# Editing a minibinder against Cys-tRNA(Pro)/Cys-tRNA(Cys) deacylase

The binder covers a surface of Cys-tRNA(Pro)/Cys-tRNA(Cys) deacylase, from a Dehalococcoidia bacterium, that runs from an exposed loop across an alanine-rich helix to neighbouring strands.

Target: MASGTRRKLQSQRKLESMGVAYELVTFDPSIRAAELVAAAAGEDPAAVFKTLVVVDVRPGIRPILAVVPSNRELDLKLLAKHMSTRKLTMASHAEAERLTGLKVGGISALVLAGRGWPVFLDASAQGHDSILVSGGERGVDLRLAPADFIRVTGSVLVGLTA

Starting binder, a helical chain of 79 residues: MTKEEHRKLKKELIRKNPKAVAKVMDKVRKEQEKYGLKILSKKHLAAIEKMKKGEKADIEVALQTADKVDDYLSNKDNI

Computed backbone of the complex, before any changes:
């Protein structure tokens, strides 16, 4: 068993190519909920961020990625204030997986950064020296500075949670 | 990775931070009460209380509780 030979994820390669410092955090891939991941890993759940896929009810409009603390829920009304779109809804699990090509519990704004989808990061991220986000597969998170996350993803800092 | 290997890994994670895990479980218990949901049974609730106090809960019950909590929380996102 060669733990040190684990294949690097697309997200890791992207961060390394941009000179971004990060830490790899691994956990049981059967755990999907970010808040439970945080608790089990001994991480502050407010510093572990989940990536939610939001869609317009109208066809043909690009998805939106909303990145919020694991212990909070996205407020769609707050998100809508920053979009010209009038009716937003959460993607179903199946739709989120279809749109992203990633499994729920492993959806990563770092992996998706090249898609041209708007990315919003909850403003609470600024209160942390580092945050944990999905690496793009279940069982792998990456810890990095919020400023670096914003630079890599082109995310906009806004208040997304009540 | 086999089912046995996954279960062993999950047990290790739960044992490492039992009070923190119980806090998340207790949050789900409170939501169950508030909204009249049927997620956790009497045995799961007892395990949560032991874990909150730092006492040894039945590990198989704790694992079942974690699975139900995980399912509930993950289904709240992107549904």
């Amino acid at each position: 068993m060669a733990s040190g030979t684990r294949r690097k994820l697309q997200s890791q390669r992207k961060l390394e190519s941009m000179g971004v410092a990060y830490e790899l955090v691994t956990f049981d891939p059967s755990i999907r909920a970010a808040e439970l991941v945080a608790a089990a890993a001994g991480e502050d759940p407010a510093a572990v961020f989940k990536t939610l896929v939001v869609v317009d009810v109208r066809p043909g409009i690009r998805p939106i990625l909303a990145v919020v603390p694991s212990n909070r829920e996205l407020d769609l009304k707050l998100l809508a204030k920053h979009m010209s779109t009038r009716k937003l809804t959460m993607a179903s699990h199946a739709e989120a997986e279809r749109l992203t090509g990633l499994k729920v519990g492993g959806i990563s704004a770092l992996v998706l950064a090249g898609r041209g989808w708007p990315v919003f990061l909850d403003a609470s991220a600024q209160g942390h020296d580092s945050i944990l986000v999905s690496g793009g597969e279940r069982g792998v998170d990456l810890r990095l500075a919020p400023a670096d996350f914003i630079r890599v993803t082109g995310s906009v800092l806004v208040g997304l949670t009540a | 990775m086999t089912k046995e290997e996954h279960r062993k890994l999950k047990k290790e994670l739960i044992r490492k931070n039992p009070k923190a895990v119980a806090k998340v479980m207790d949050k789900v218990r409170k939501e169950q009460e508030k909204y009249g949901l049927k997620i956790l049974s009497k045995k799961h609730l007892a395990a949560i209380e032991k874990m909150k106090k730092g006492e040894k809960a039945d590990i198989e019950v704790a694992l079942q509780t974690a699975d139900k909590v995980d399912d509930y929380l993950s289904n709240k996102d992107n549904i």

All structures and binding outcomes here, however plausible, are computed rather than measured. Residues belong to the binder unless marked as the target's.

## A20L + D70I + I79V

Would ordering A20L + D70I + I79V give me a better binder than the starting design?

Prediction: No, a far worse one. In helix 4, Asp70 hydrogen-bonds to the backbone of target Arg32 and Ala33 and forms a salt bridge with that arginine. Isoleucine keeps the packing but cannot make these bonds, which may contribute to the loss. Leu20 still touches target Ala39, and Val79 gains a backbone bond to target Ala91.

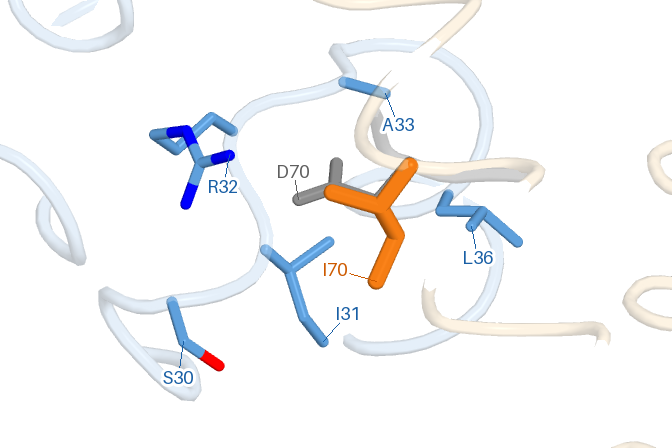
D70I near target Arg32 and Ala33, with the old side chain gray, the new one orange and target residues blue. In every panel, a dashed line is a polar contact in that particular model; the discussion ignores those that don't recur across predictions.

## S74N + D77N

What does S74N + D77N do to affinity?

Prediction: It lowers it. In the binder's tail, Asn77 replaces a salt bridge to target Lys50 with a hydrogen bond and leaves target Leu52. Asn74 loses contact with target Ala33, so lost charge and lost packing could both matter.

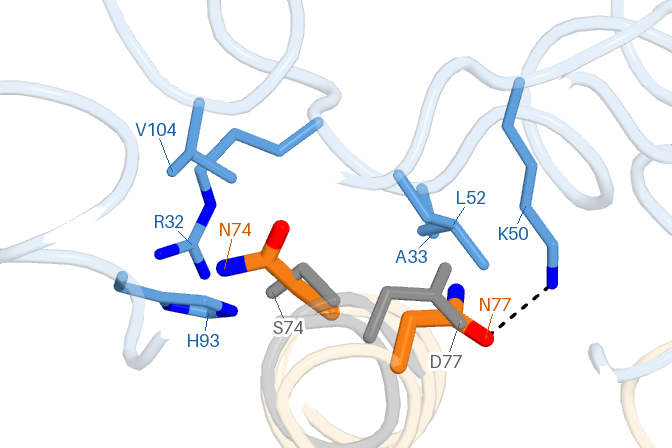
S74N and D77N near target Arg32, Ala33, Lys50 and Leu52.

## S74D + N75P + N78Y

Is S74D + N75P + N78Y something I'd regret ordering?

Prediction: Probably; binding gets much worse. The variant has no reliable placement on the target. Proline may distort the end of helix 4, and tyrosine may not fit where Asn78 bonds to the backbone of target Val53.

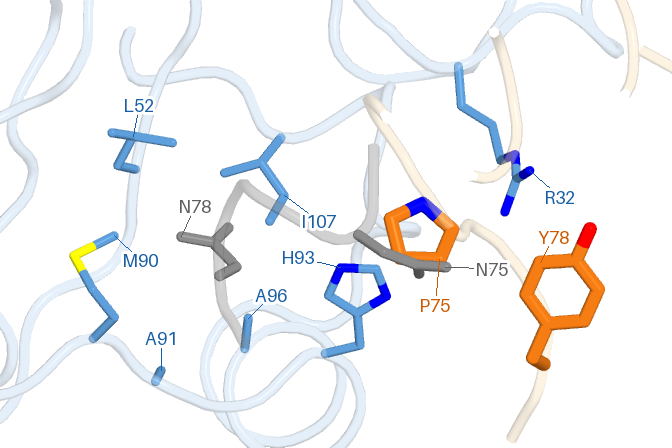
N78Y and N75P laid onto the earlier pose, near target Leu52, His93 and Ala96.

## L9F + V24E + D77E

Would L9F + V24E + D77E compromise the binder's hold?

Prediction: Yes, severely. No convincing complex forms, leaving only the old contacts as clues. Val24 lies against target Glu35, which could repel a glutamate. The other edits enlarge side chains that already touch target Asp28 and Lys50.

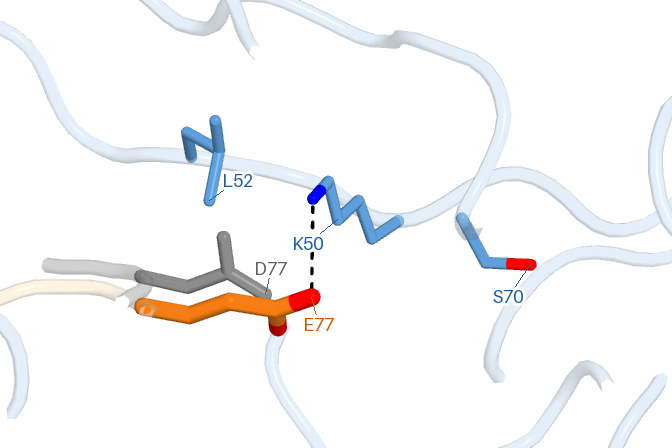
D77E near target Lys50 and Leu52.

## L13V + D77N

Would L13V + D77N give me a better binder?

Prediction: No, a worse one. Val13 in helix 1 touches target Ala40, while Asn77 stays against target Leu52 but loses the salt bridge to target Lys50. Both variants carrying D77N fall behind, suggesting that the charge matters, though neither isolates it.

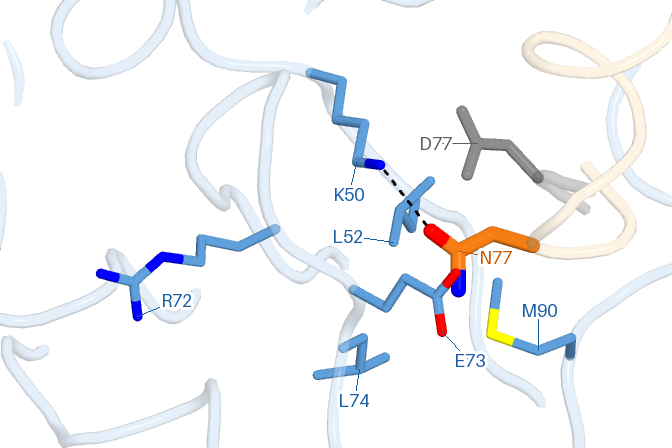
D77N near target Lys50, Leu52 and Glu73.

## S74G + N75H + N78F

How does S74G + N75H + N78F affect affinity?

Prediction: It lowers it sharply. The binding arrangement becomes uncertain. Glycine may loosen helix 4 where Ser74 meets target Arg32 and Ala33, and phenylalanine lacks the hydrogen-bonding amide of Asn78.

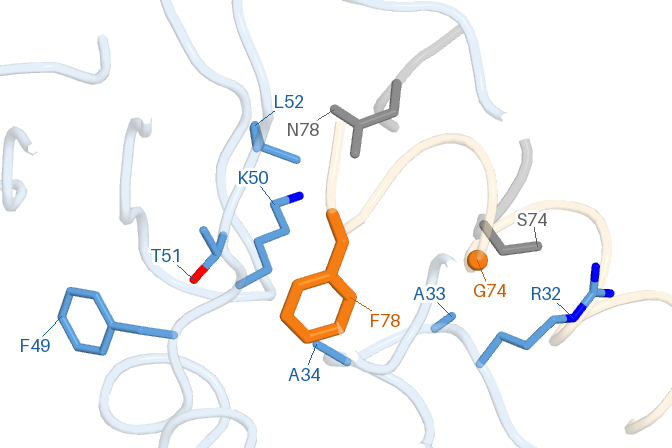
N78F and S74G laid onto the earlier pose, near target Arg32, Ala33 and Leu52.

## A62V + N78Q

Would I regret ordering A62V + N78Q?

Prediction: No, it improves binding. Asn78 touches target Leu52 and Ala96 and bonds to the backbone of target Val53; the longer Gln78 bonds to that of target Ala91 instead. The extra reach may help, although Val62, with no steady target contact, could act indirectly. Both edits carry forward.

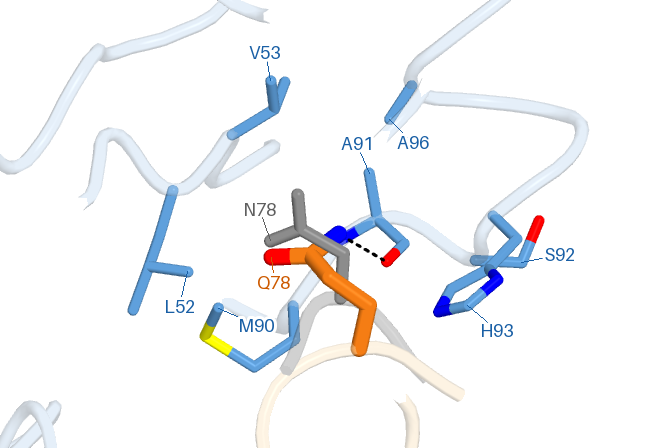
N78Q near target Leu52, Val53 and Ala91.

## K10D + K27R + D70A

Would K10D + K27R + D70A weaken the hold of the best design so far?

Prediction: Yes, greatly. The variant finds no dependable position. Alanine removes the group that Asp70 offers to the target loop's backbone. K10D reverses a charge beside target Ser30, while K27R preserves the one facing target Glu35.

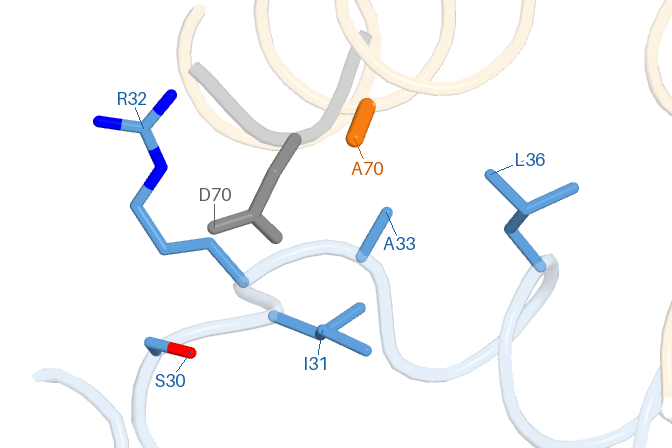
D70A near target Ile31, Arg32 and Ala33.

## H6S + H44E + A66L

Would ordering H6S + H44E + A66L give me a better binder than I have now?

Prediction: Yes, a better one. Ala66 in helix 4 hardly reaches target Leu36, whereas Leu66 rests against it, plausibly burying more hydrophobic surface. Ser6 trades histidine's contacts with target Asp28 and Pro29 for a hydrogen bond to target Ser30. Glu44 makes no lasting target contact. The edits share the credit and all carry forward.

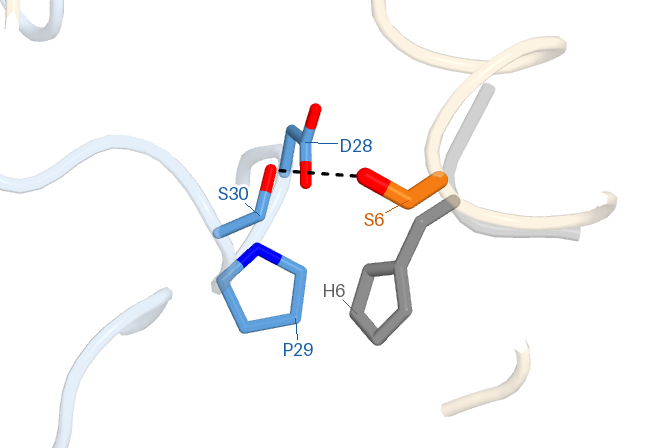
H6S near target Asp28, Pro29 and Ser30.

## S6F + L13F + K76Q

What does S6F + L13F + K76Q do to affinity?

Prediction: It lowers it greatly. Phe13 touches more of the target than leucine does, but Phe6 loses the hydrogen bond to target Ser30, as does Lys10. Gln76 reduces a salt bridge with target Glu73 to a hydrogen bond. Added packing apparently cannot offset the polar losses.

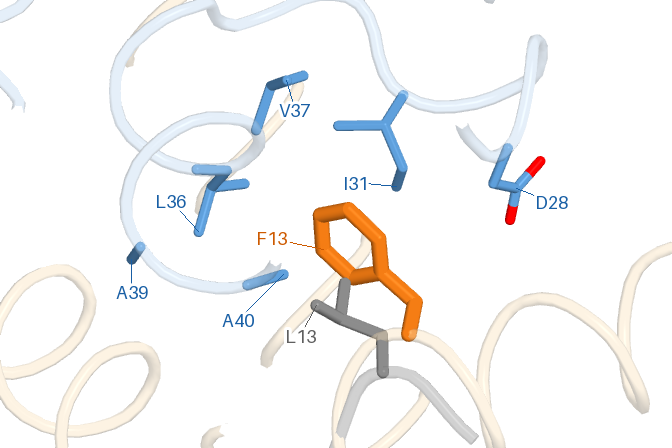
L13F near target Ile31, Leu36, Val37 and Ala40.

## L13Y + V24F

Is L13Y + V24F an order I'd regret?

Prediction: Probably; binding gets far worse. Tyr13 moves from target Ala40 to target Ala39 and Pro45, and Phe24 adds a contact with target Ala33. The whole binder shifts, suggesting that the rings are too bulky for its previous fit against the target helix.

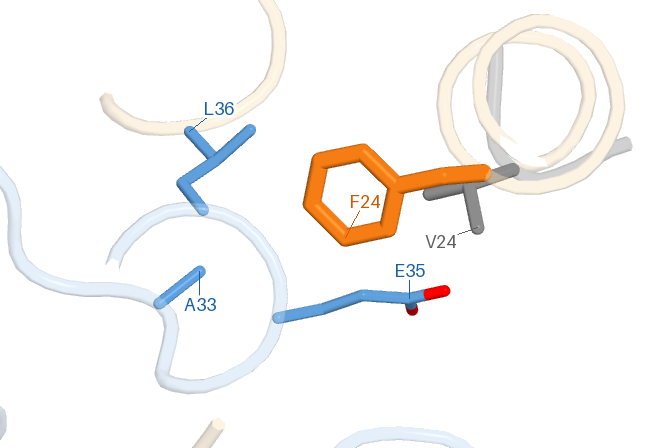
V24F near target Ala33, Glu35 and Leu36, with the old binder laid onto the new pose.

## L13G + D70K + L73N

Would L13G + D70K + L73N loosen the binder's grip?

Prediction: Yes, badly. No clear docking emerges. Lys70 would put a positive charge beside target Arg32, and the other edits remove leucines that cover target Ala40 and Ala33.

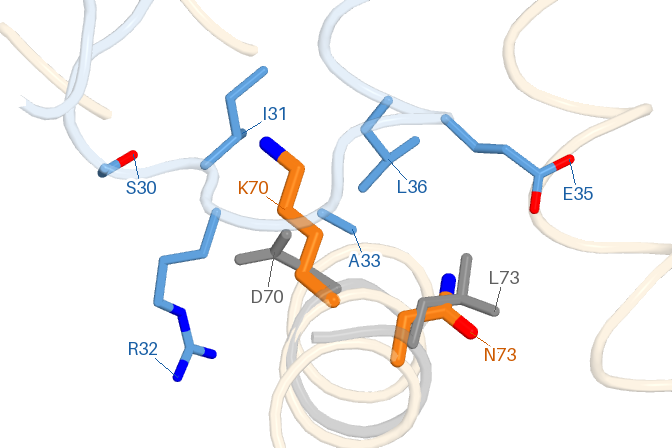
D70K and L73N laid onto the earlier pose, near target Arg32, Ala33 and Leu36.

## D70Q + S74D

Would D70Q + S74D improve on the best design so far?

Prediction: No, it binds far worse. Gln70 keeps the bonds to the target backbone and adds one to target Ser30, while Asp74 takes over the salt bridge to target Arg32. Lys10 loses its bond to target Ser30, but the contacts do not readily explain so large a drop.

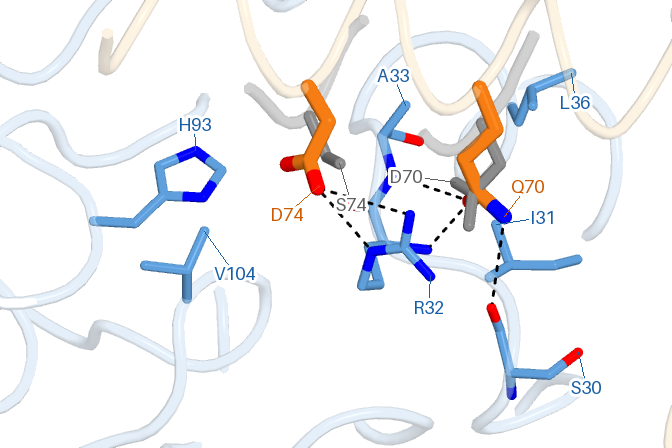
D70Q and S74D near target Ser30, Arg32 and His93.

## K27P + D70G + D77S

What happens to affinity with K27P + D70G + D77S?

Prediction: It falls steeply. The binder cannot be placed with confidence. The edits remove the salt-bridge partners of target Glu35, Arg32 and Lys50, and proline and glycine may also destabilize helices 2 and 4.

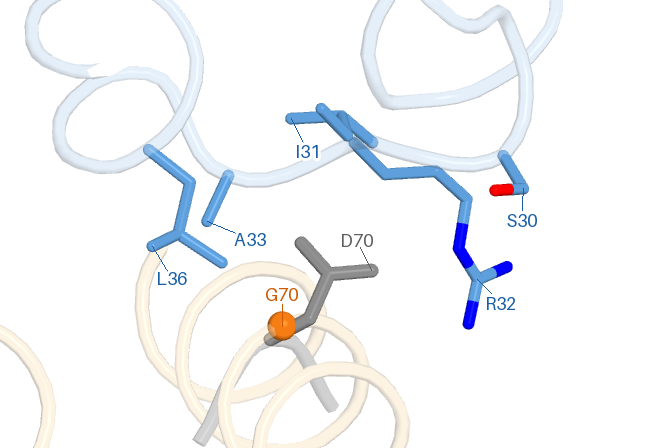
D70G near target Ile31, Arg32 and Ala33.

## A22L + M25F + D70N

Would I regret choosing A22L + M25F + D70N?

Prediction: No, binding improves. Asn70 gives up the salt bridge but keeps the backbone bonds to target Arg32 and Ala33 and adds one to target Ser30. This suggests that hydrogen bonding matters more here than charge. Leu22 and Phe25 have no steady target contact but might help support helix 2. All three edits carry forward.

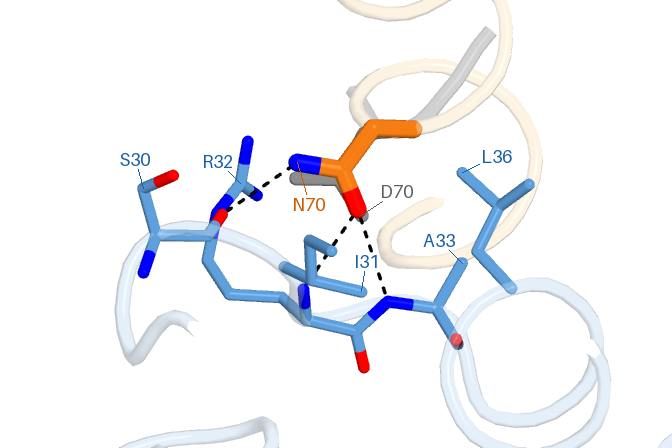
D70N near target Ser30, Arg32 and Ala33.

## S6D + N17Q + L66A

Would S6D + N17Q + L66A compromise the hold on the target?

Prediction: Yes, severely. Asp6 puts a negative charge next to target Asp28, Gln17 trades a bond to the backbone of target Ala39 for contact with target Ala40 and Gly42, and Ala66 only grazes target Leu36. Any of these could contribute.

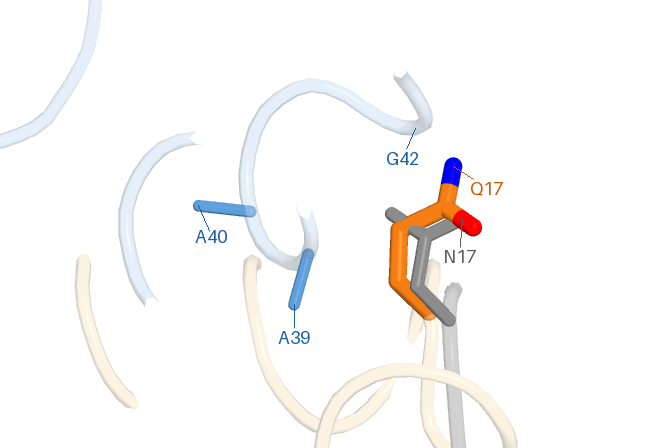
N17Q near target Ala39, Ala40 and Gly42.

## The final design

The best design overall carries H6S + A22L + M25F + H44E + A62V + A66L + D70N + N78Q and is predicted to bind far better than the start.

Final sequence: MTKEESRKLKKELIRKNPKAVLKVFDKVRKEQEKYGLKILSKKELAAIEKMKKGEKADIEVVLQTLDKVNDYLSNKDQI

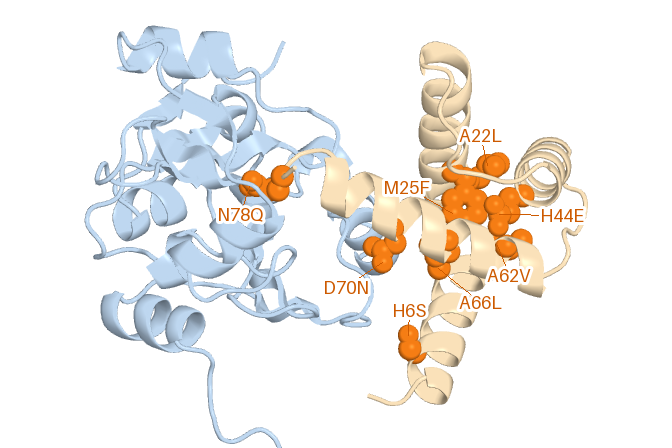
The final complex, with the target pale blue, the binder pale orange and side chains that differ from the start as orange spheres.

## What this target wants from a binder

Because the edits come in groups, preferences at single positions are inferences. Along the target loop, the predictions favor compact hydrogen-bonding side chains: Asn70 against the backbone and Ser6 beside target Asp28 and Ser30. Over the target helix, they favor aliphatic packing from Leu13, Val24, Leu66 and Leu73, with Asn17 bonding to the backbone. In the tail, they favor an amide, Gln78, that reaches target Val53 and Ala91. The favored design also keeps Lys27, Asp71, Lys76 and Asp77 paired with target Glu35, Arg32, Glu73 and Lys50, respectively.

The predictions disfavor variants with phenylalanine or tyrosine at binder positions 6, 13, 24 or 78, like charges facing each other, or proline or glycine in the contacting helices. Every variant that replaces Ser74 or Asp77, or puts anything but aspartate or asparagine at position 70, is also predicted to bind worse.